Shaping an antibody against a DUF3558 domain-containing protein

The target is a DUF3558 domain-containing protein from Chlorobiaceae, possibly a single domain of it. The site considered here spans its N-terminal loop, several strands with their adjoining loops, and one face of a helix. Every complex described is a computed model and every outcome a prediction drawn from it, with nothing measured.

The target sequence is: MFPGGCTNVSDTETSSISGQSARQGLIEPCELITREDAERILGEPVLKGERSEQEAVGLKLCMYNPVDTNSWGFLQVALTQSAFMPENGLPPSDIFFSIRDAMSETRQDLEGLGDSAFIATGGLYLLKDEYYISIGAGNIDRPDVQERLKRAGKQALERLELLL

The starting design, an antibody Fv, is: VH: QVQLVQSGAEVKKPGASVKVSCKASGYTFTTSYINWVRQAPGQGLEWMGLILVNSFETNYAQKLQGRVTMTTDTSTSTAYMELRSLRSDDTAVYYCARTNQGGTDIYWGQGTLVTVSS VL: DIQMTQSPSSLSASVGDRVTITCKASQNIFYFLGWYQQKPGKAPKRLIYYAKTLKSGVPSRFSGSGSGTEFTLTISNLQPEDFATYYCQQDFAFSWTFGQGTKLEIK

Folding the sequences together gives this model.
């Protein structure tokens, strides 16, 4: 039942011990980039992060939409991690490198960000160990979007290292 | 519920352009992306490209690069596909298809027949 | 460009039969494969996503299998409404590719 990543997933809202949400080895993408982080990166107020997940492919997702309905700003953080993969699921690094290879003609490789990182259609793609993070923030043809993506990538990586 | 309503059939001459519209309702337009697919008479499905509604980023099928433009108008929740320099082998039914951010849901428009003949 | 090679291009079967349609990807697409049914004059209808997951409302006589580069749609106990054209479709890296289609005809 994963067609409703954006549908009602109310049972996942009962994480009353959110400070303990990583105690099973799981990391939430809303913890990699908090609401406050998203507001700083985007330069505008945002709504509470909308969480969703797709267990079959080990994906967790956090979406920050602007308070201003006329704004086109947004920040989306996706995380694929071994601890959330189904039994016998794929290593997150295999997924990352296959996407990178598929985008070889259009991607812009980045240096010094995790084990490997690039910008391509959809945003920033980042690998650190067996944590595959992708971040969307707008059209990558815009320099200000690319700067936001790099800033968000750095923030997510720093938080990841603290949560491990 | 979720509906995609496309513009009506068109007849065009070679060398002209066509712009097909796809009006969305029943969901938050900006949380999805729109694919365009065509099907020539008696033939299979051919992907033309997509647009990410949040960012306006596009990815087009290689064979259509330079002839196709996909856009959206969020104020009317409408997506557009424009195909230029039409040829007779562009005769097809053109579909829009909405998918959610997770790629688990897909909704199709009813299709728009575009006929290209002299 | 990811290529999808679907076989057979057509097949004939009777009500009650079990049929299998295969699809091969030109590179590893993991689980990012869908199966579609299309009847004349209608938009395609998705039956299966993520290679194996049935869409809500699709009969359990449809099943998908495979991962990586090879995938199979199996239809058991064929019903009259199952005679249609079937397509596989990859949904990897913000692009789609459809297989050539398999026309399933009544014998």
């Amino acid at each position: 039942m994963f067609p409703g990543g954006c549908t009602n997933v109310s049972d996942t809202e009962t994480s009353s011990i959110s400070g303990q949400s990583a105690r099973q080895g799981l990391i939430e993408p809303c913890e990699l980039i908090t609401r406050e982080d998203a507001e700083r990166i985007l330069g505008e107020p945002v709504l509470k992060g909308e969480r969703s997940e797709q267990e079959a492919v080990g994906l967790k997702l956090c979406m920050y939409n602007p308070v201003d309905t006329n704004s086109w700003g947004f920040l989306q953080v996706a995380l694929t991690q071994s601890a959330f993969m189904p039994e016998n699921g794929l290593p997150p690094s295999d997924i990352f490198f296959s996407i990178r290879d598929a985008m070889s003609e259009t991607r812009q490789d980045l240096e010094g960000l995790g084990d490997s990182a690039f910008i391509a259609t959809g945003g920033l793609y980042l690998l650190k160990d067996e944590y595959y993070i992708s971040i969307g923030a707008g059209n990558i043809d815009r320099p200000d979007v690319q700067e936001r993506l790099k800033r968000a990538g750095k923030q997510a990586l720093e938080r990841l290292e603290l949560l491990l | 519920q979720v509906q995609l309503v496309q513009s009506g059939a068109e007849v065009k001459k070679p060398g002209a352009s066509v712009k097909v519209s796809c009006k969305a309702s029943g969901y938050t337009f900006t949380t999805s992306y729109i694919n365009w697919v065509r099907q020539a008479p008696g033939q299979g499905l051919e992907w033309m490209g997509l647009i990410l509604v949040n960012s306006f980023e596009t990815n087009y099928a290689q064979k259509l690069q330079g002839r196709v433009t996909m856009t959206t108008d969020t104020s009317t929740s409408t997506a557009y596909m424009e195909l230029r320099s039409l040829r007779s082998d562009d005769t097809a039914v053109y579909y829009c298809a909405r998918t959610n951010q997770g790629g688990t849901d897909i909704y199709w428009g009813q299709g728009t027949l575009v006929t290209v003949s002299s | 460009d990811i290529q999808m090679t679907q076989s057979p291009s057509s097949l004939s079967a009777s009500v009650g039969d079990r049929v299998t349609i295969t699809c091969k990807a030109s590179q590893n697409i993991f689980y990012f494969l869908g199966w579609y049914q299309q009847k004349p004059g209608k938009a395609p209808k998705r039956l299966i996503y993520y290679a194996k997951t049935l869409k809500s409302g699709v009969p359990s006589r449809f099943s998908g299998s495979g991962s990586g580069t090879e995938f199979t749609l199996t239809i058991s106990n064929l019903q009259p409404e199952d005679f249609a054209t079937y397509y596989c479709q990859q949904d990897f890296a913000f692009s789609w590719t459809f297989g050539q289609g398999t026309k399933l005809e009544i014998k």

Binder residues carry the prefix H: or L: for the heavy or light chain and are numbered sequentially along each chain. Residues without a prefix belong to the target. Each trial makes a mutation in the working design, the best variant so far, and is compared with it.

Trial 1 puts tyrosine in place of H:Asn54 in CDR-H2. The starting design has no reliable placement on the target, so the asparagine has no assignable contacts. The variant is inferior by the score. Its placement is also uncertain, which leaves the result unexplained.

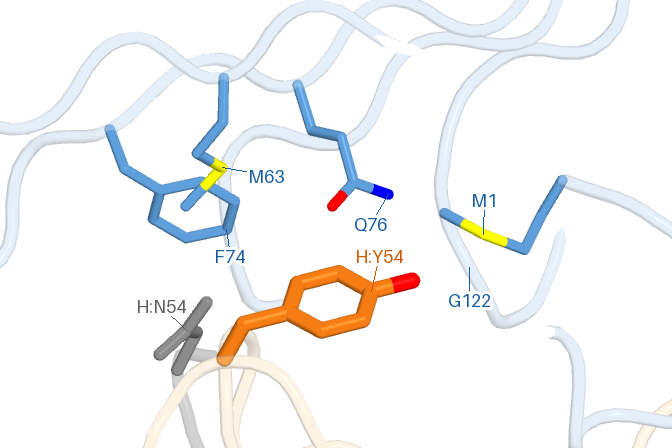
Tyrosine (orange) in place of H:Asn54 (gray), with target residues including Met63, Phe74 and Gln76 in blue. Throughout, dashed lines are the polar contacts of just the one model drawn; the text goes by what most predictions agree on, which may be fewer bonds.

Trial 2 puts leucine in place of H:Gly102 in CDR-H3, again with no known contacts beforehand. Computed binding goes up sharply, and this becomes the working design. The antibody now adopts a definite pose, with the leucine against Cys6, Thr7, Gln54 and Leu59. A nonpolar side chain probably helps by bridging the N-terminal loop and nearby strands, and replacing glycine may also steady CDR-H3.

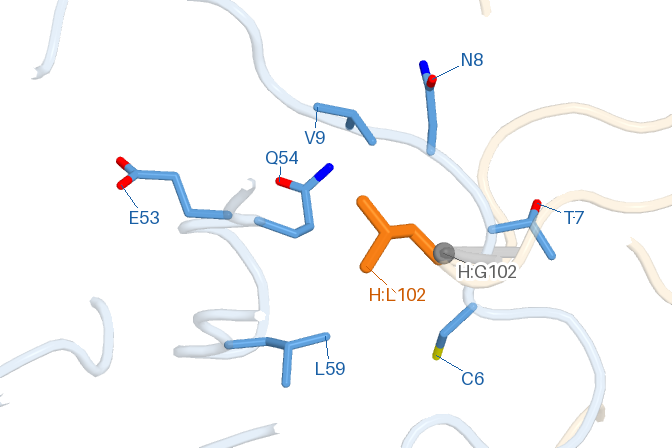
Leucine in place of H:Gly102, shown with Cys6, Thr7, Gln54 and Leu59.

In trial 3, phenylalanine stands in place of H:Leu52, a CDR-H2 residue that only grazes Thr121 and Gly122. Computed binding goes down. The ring rests against both residues and Met1, but H:Leu102 loses its contact with Leu59. Added bulk here seems to disturb packing elsewhere, and the leucine stays.

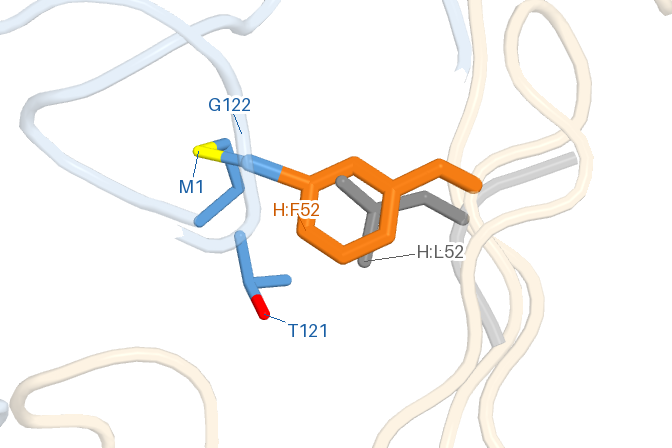
Phenylalanine in place of H:Leu52, shown with Met1, Thr121 and Gly122.

Trial 4 tests serine in place of H:Gly103 in CDR-H3, whose backbone hydrogen-bonds to that of Gly5. The two designs are about level by the score, and the glycine is kept. Serine makes no lasting target contact, while H:Leu102 gains one with Glu53. Either the backbone bond matters little or the new packing offsets its loss.

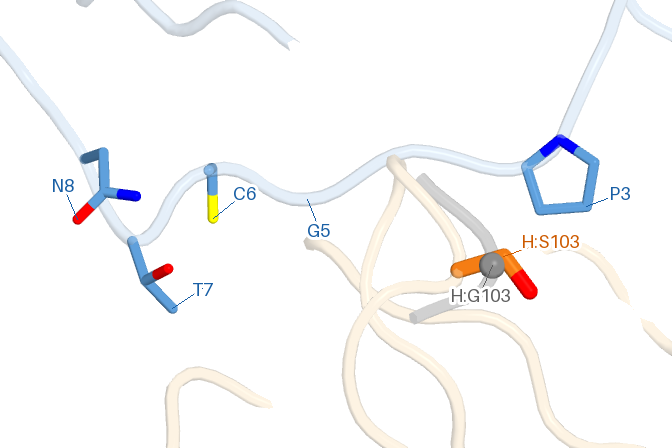
Serine in place of H:Gly103, shown with Gly5, Cys6 and Thr7.

Trial 5 puts threonine in place of L:Phe94 in CDR-L3, whose ring lies among Met1, Pro3, Met103, Thr121 and Gly122. The result is far inferior by the score, and the model no longer settles on a pose. Threonine is probably too small and polar to fill this largely nonpolar junction between target segments.

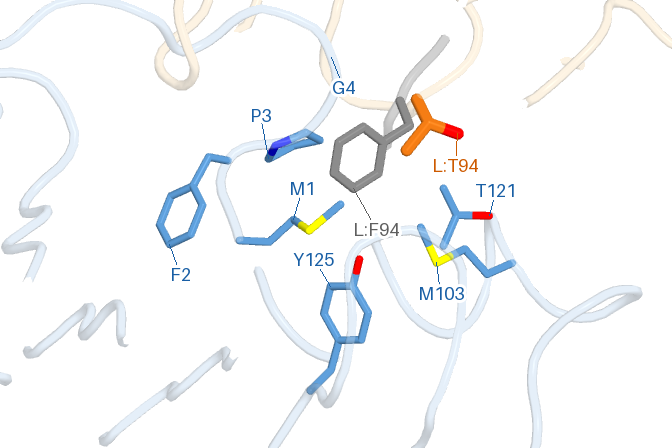
Threonine in place of L:Phe94, overlaid on the earlier pose with Met1, Pro3, Met103 and Thr121.

Trial 6 has histidine in place of H:Glu57 in CDR-H2. The glutamate lies against Thr121, Asn139 and Ile140 and hydrogen-bonds to the backbone of Gly122. Computed binding goes down steeply, and no dependable pose remains. A carboxylate on a flexible stem is well suited to accepting a bond from a backbone amide, and the stiffer histidine probably cannot match that geometry.

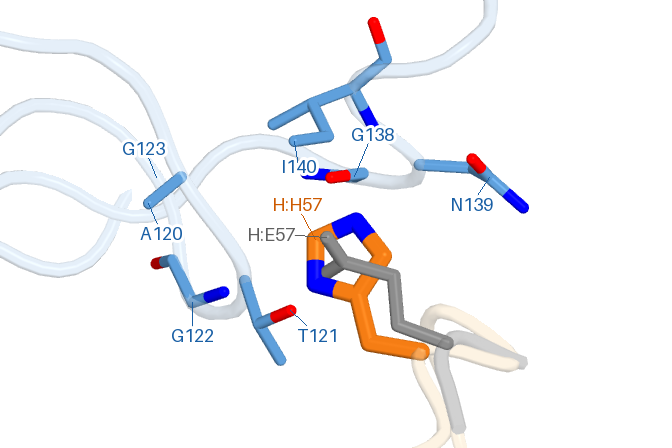
Histidine in place of H:Glu57, overlaid on the earlier pose with Thr121, Gly122, Asn139 and Ile140.

Trial 7 puts tryptophan in place of H:Gln101 in CDR-H3, which hydrogen-bonds to Gln76 and, backbone to backbone, to Thr7. By the score, the variant is inferior. The indole lies against Leu61 and Gln76, but both hydrogen bonds are gone. The new packing apparently does not repay the lost polar interactions.

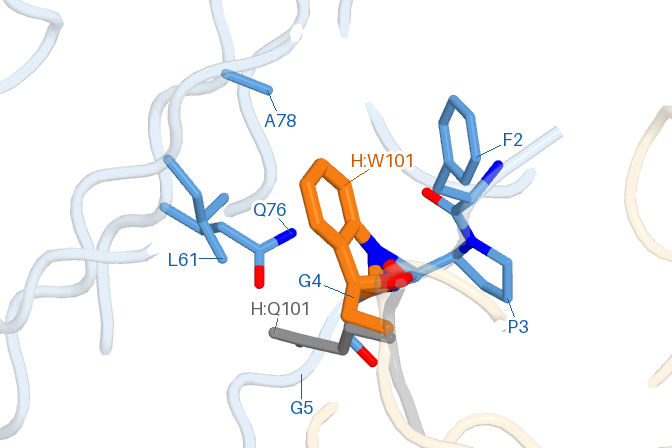
Tryptophan in place of H:Gln101, shown with Pro3, Leu61 and Gln76.

In trial 8, tryptophan stands in place of L:Tyr50 in CDR-L2, which rests on Gln54, Ala56 and Val57. Computed binding goes down by a wide margin, and the placement becomes uncertain. An aromatic ring alone seems insufficient: the larger indole may not fit where the tyrosine does.

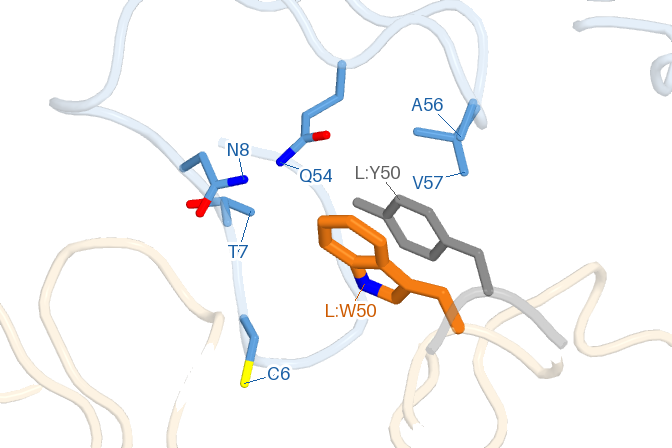
Tryptophan in place of L:Tyr50, shown with Gln54, Ala56 and Val57.

Trial 9 puts proline in place of H:Gly103, the backbone partner of Gly5. This variant is far inferior by the score and has no trustworthy pose. Since serine gives up the same bond at no clear cost, the likelier cause is that the proline ring distorts or crowds the loop beside H:Leu102.

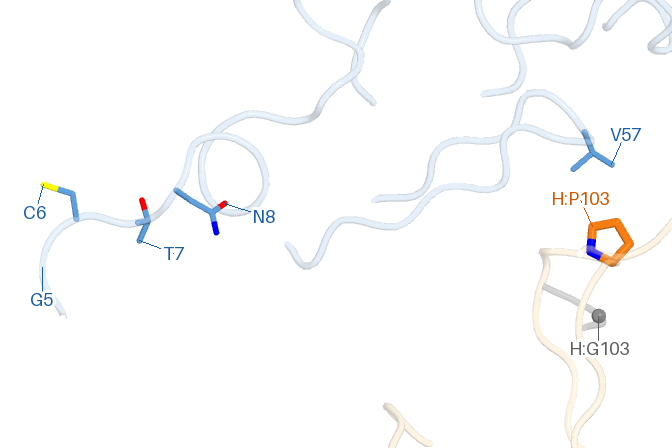
Proline in place of H:Gly103, shown with Gly5, Cys6, Thr7 and Val57.

Trial 10 tests glycine in place of L:Phe30 in CDR-L1, whose ring contacts Leu90 and the helix residues Asp94, Ile95 and Ser98. The variant is far superior by the score, and the mutation joins H:Leu102 in the working design. Glycine merely brushes Leu90, but its neighbours gain contacts: L:Gln27 hydrogen-bonds to the Ser98 backbone and meets Ala102, while L:Asn28 hydrogen-bonds to Asp94. Despite its own contacts, the ring probably holds the rest of the loop away from the helix.

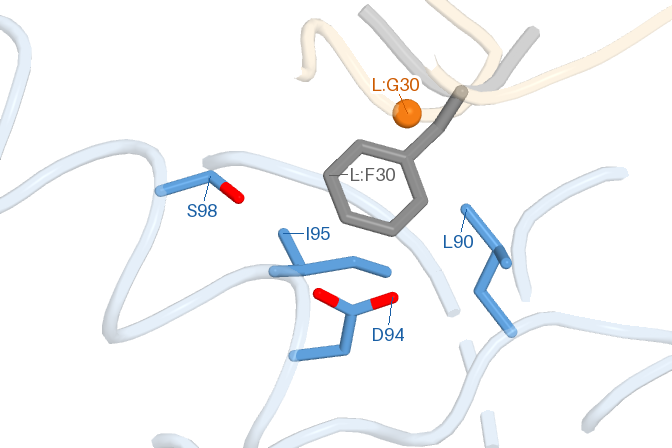
Glycine in place of L:Phe30, shown with Leu90, Asp94, Ile95 and Ser98.

Trial 11 puts tyrosine in place of H:Leu52, which now just skims Gly122. Computed binding goes down markedly. The tyrosine reaches Phe2 and the antibody shifts. H:Ser55 gains contact with Phe74 and the L:Asn28 backbone bonds to Ser98, but L:Asn28 loses Asp94, L:Tyr31 loses Leu90 and L:Phe32 loses Phe2. As with phenylalanine, a ring here seems to make its contacts at the expense of others.

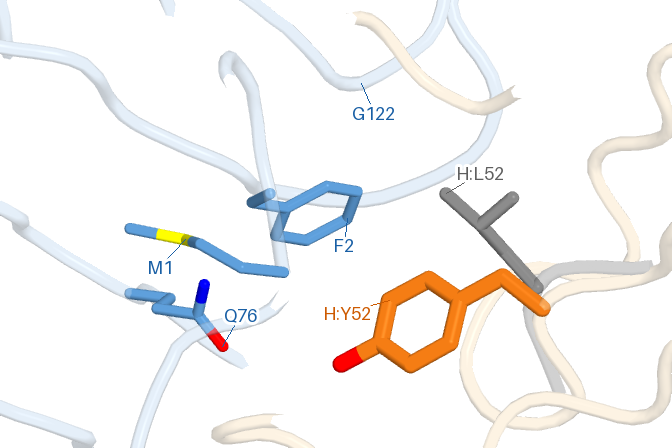
Tyrosine in place of H:Leu52, shown with Met1, Phe2, Gln76 and Gly122.

Trial 12 has tyrosine in place of L:Asn28 in CDR-L1, which hydrogen-bonds to Asp94 and Ser98 and lies against the latter. Computed binding is essentially unchanged, and the asparagine stays. The ring covers Leu90, Asp94 and Ser98, while H:Leu102 gains a backbone bond to Thr7 and contact with Asn8. Meanwhile L:Gln27 loses its bond to Ser98 and L:Tyr31 leaves Gly89. The gains and losses appear to cancel.

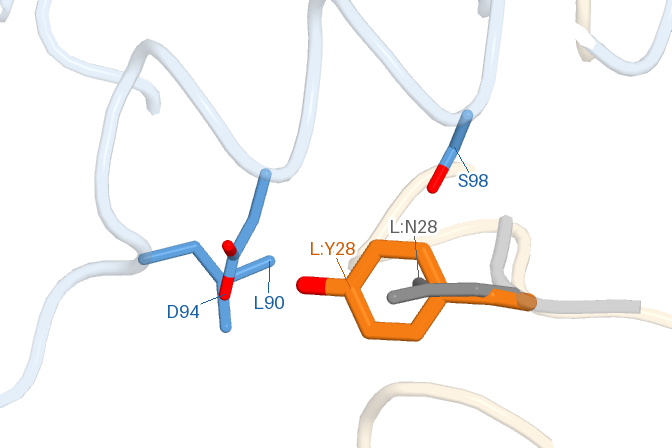
Tyrosine in place of L:Asn28, shown with Leu90, Asp94 and Ser98.

Trial 13 puts asparagine in place of L:Tyr50, still seated on Gln54, Ala56 and Val57. By the score it is far inferior, and a clear pose is lost. Asparagine is probably too short to cover this patch. Taken with the tryptophan result, this suggests that the patch needs a close match in size and shape.

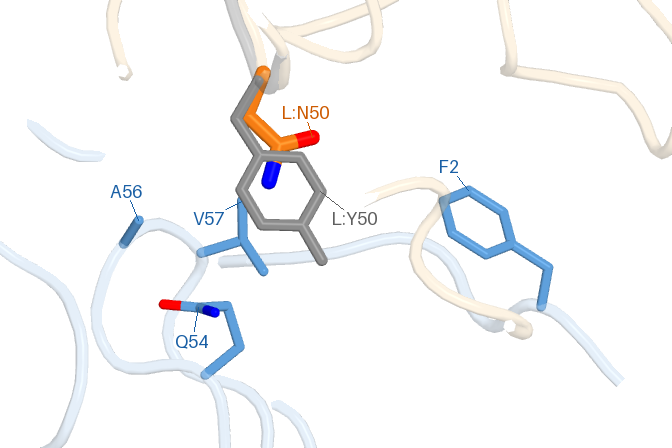
Asparagine in place of L:Tyr50, overlaid on the earlier pose with Gln54, Ala56 and Val57.

In trial 14, leucine stands in place of L:Phe92 in CDR-L3, which meets the helix at Ser98, Ile99 and Ala102. Computed binding goes up, and the mutation is kept. Leucine retains Ser98 and Ile99, and both L:Tyr31 and L:Phe32 now reach Ile95. L:Asn28 trades its earlier contacts with Ser98 for a bond from its backbone, and L:Tyr31 leaves Gly89. The smaller side chain plausibly lets CDR-L1 settle onto the nonpolar part of the helix.

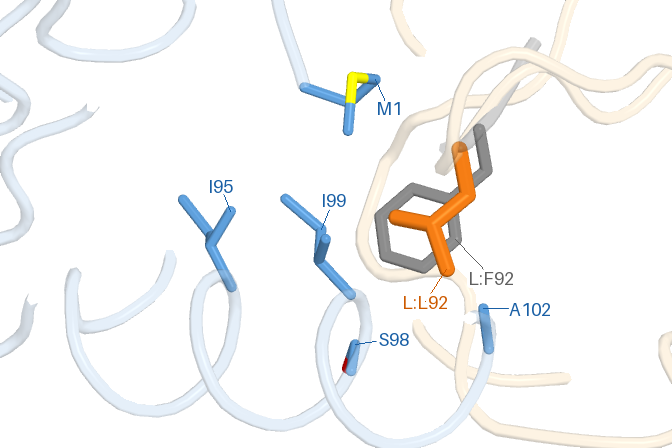
Leucine in place of L:Phe92, shown with Ile95, Ser98, Ile99 and Ala102.

The best design overall carries H:Leu102, L:Gly30 and L:Leu92. It is far superior to the start by the score, and its interface is predicted with confidence.

Its sequence is: VH: QVQLVQSGAEVKKPGASVKVSCKASGYTFTTSYINWVRQAPGQGLEWMGLILVNSFETNYAQKLQGRVTMTTDTSTSTAYMELRSLRSDDTAVYYCARTNQLGTDIYWGQGTLVTVSS VL: DIQMTQSPSSLSASVGDRVTITCKASQNIGYFLGWYQQKPGKAPKRLIYYAKTLKSGVPSRFSGSGSGTEFTLTISNLQPEDFATYYCQQDLAFSWTFGQGTKLEIK

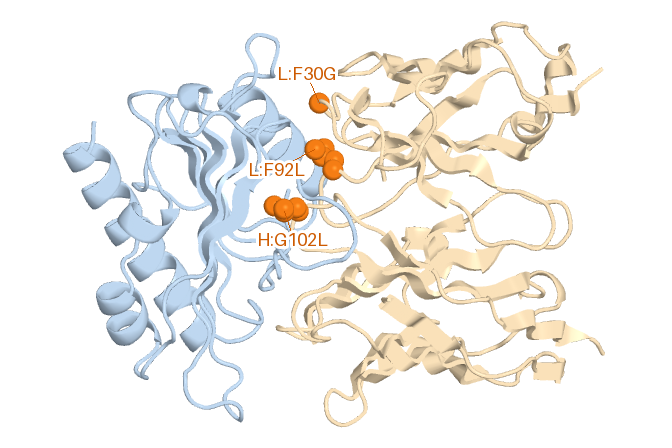
The whole final complex, with the target pale blue, the binder pale orange and the side chains that differ from the start as orange spheres.

Around the target's N-terminal loop, the predictions favor a large nonpolar side chain at L:Phe94, which lies on Met1, Phe2, Thr121 and Gly122. H:Tyr33, untested here, hydrogen-bonds to the backbone from Phe2 to Gly4. In CDR-H3 they prefer glutamine to tryptophan at H:Gln101, which ends up against Pro3, Gly5 and Cys6. They also prefer leucine to glycine at H:Leu102, although it is not among the final model's main contacts and may act partly through loop shape. Elsewhere they favor a flexible hydrogen-bond acceptor at H:Glu57 for the Gly122 backbone, and the ring of L:Tyr50 over Gln54 and Val57.

Along the helix, the predictions favor less bulk, with L:Gly30 and L:Leu92 apparently leaving room for polar neighbours to reach Asp94 and Ser98 and for aromatic neighbours to cover Ile95. They argue against aromatic rings in place of H:Leu52, proline in place of H:Gly103, and judging any side chain by its own contacts without checking what its neighbours gain or lose.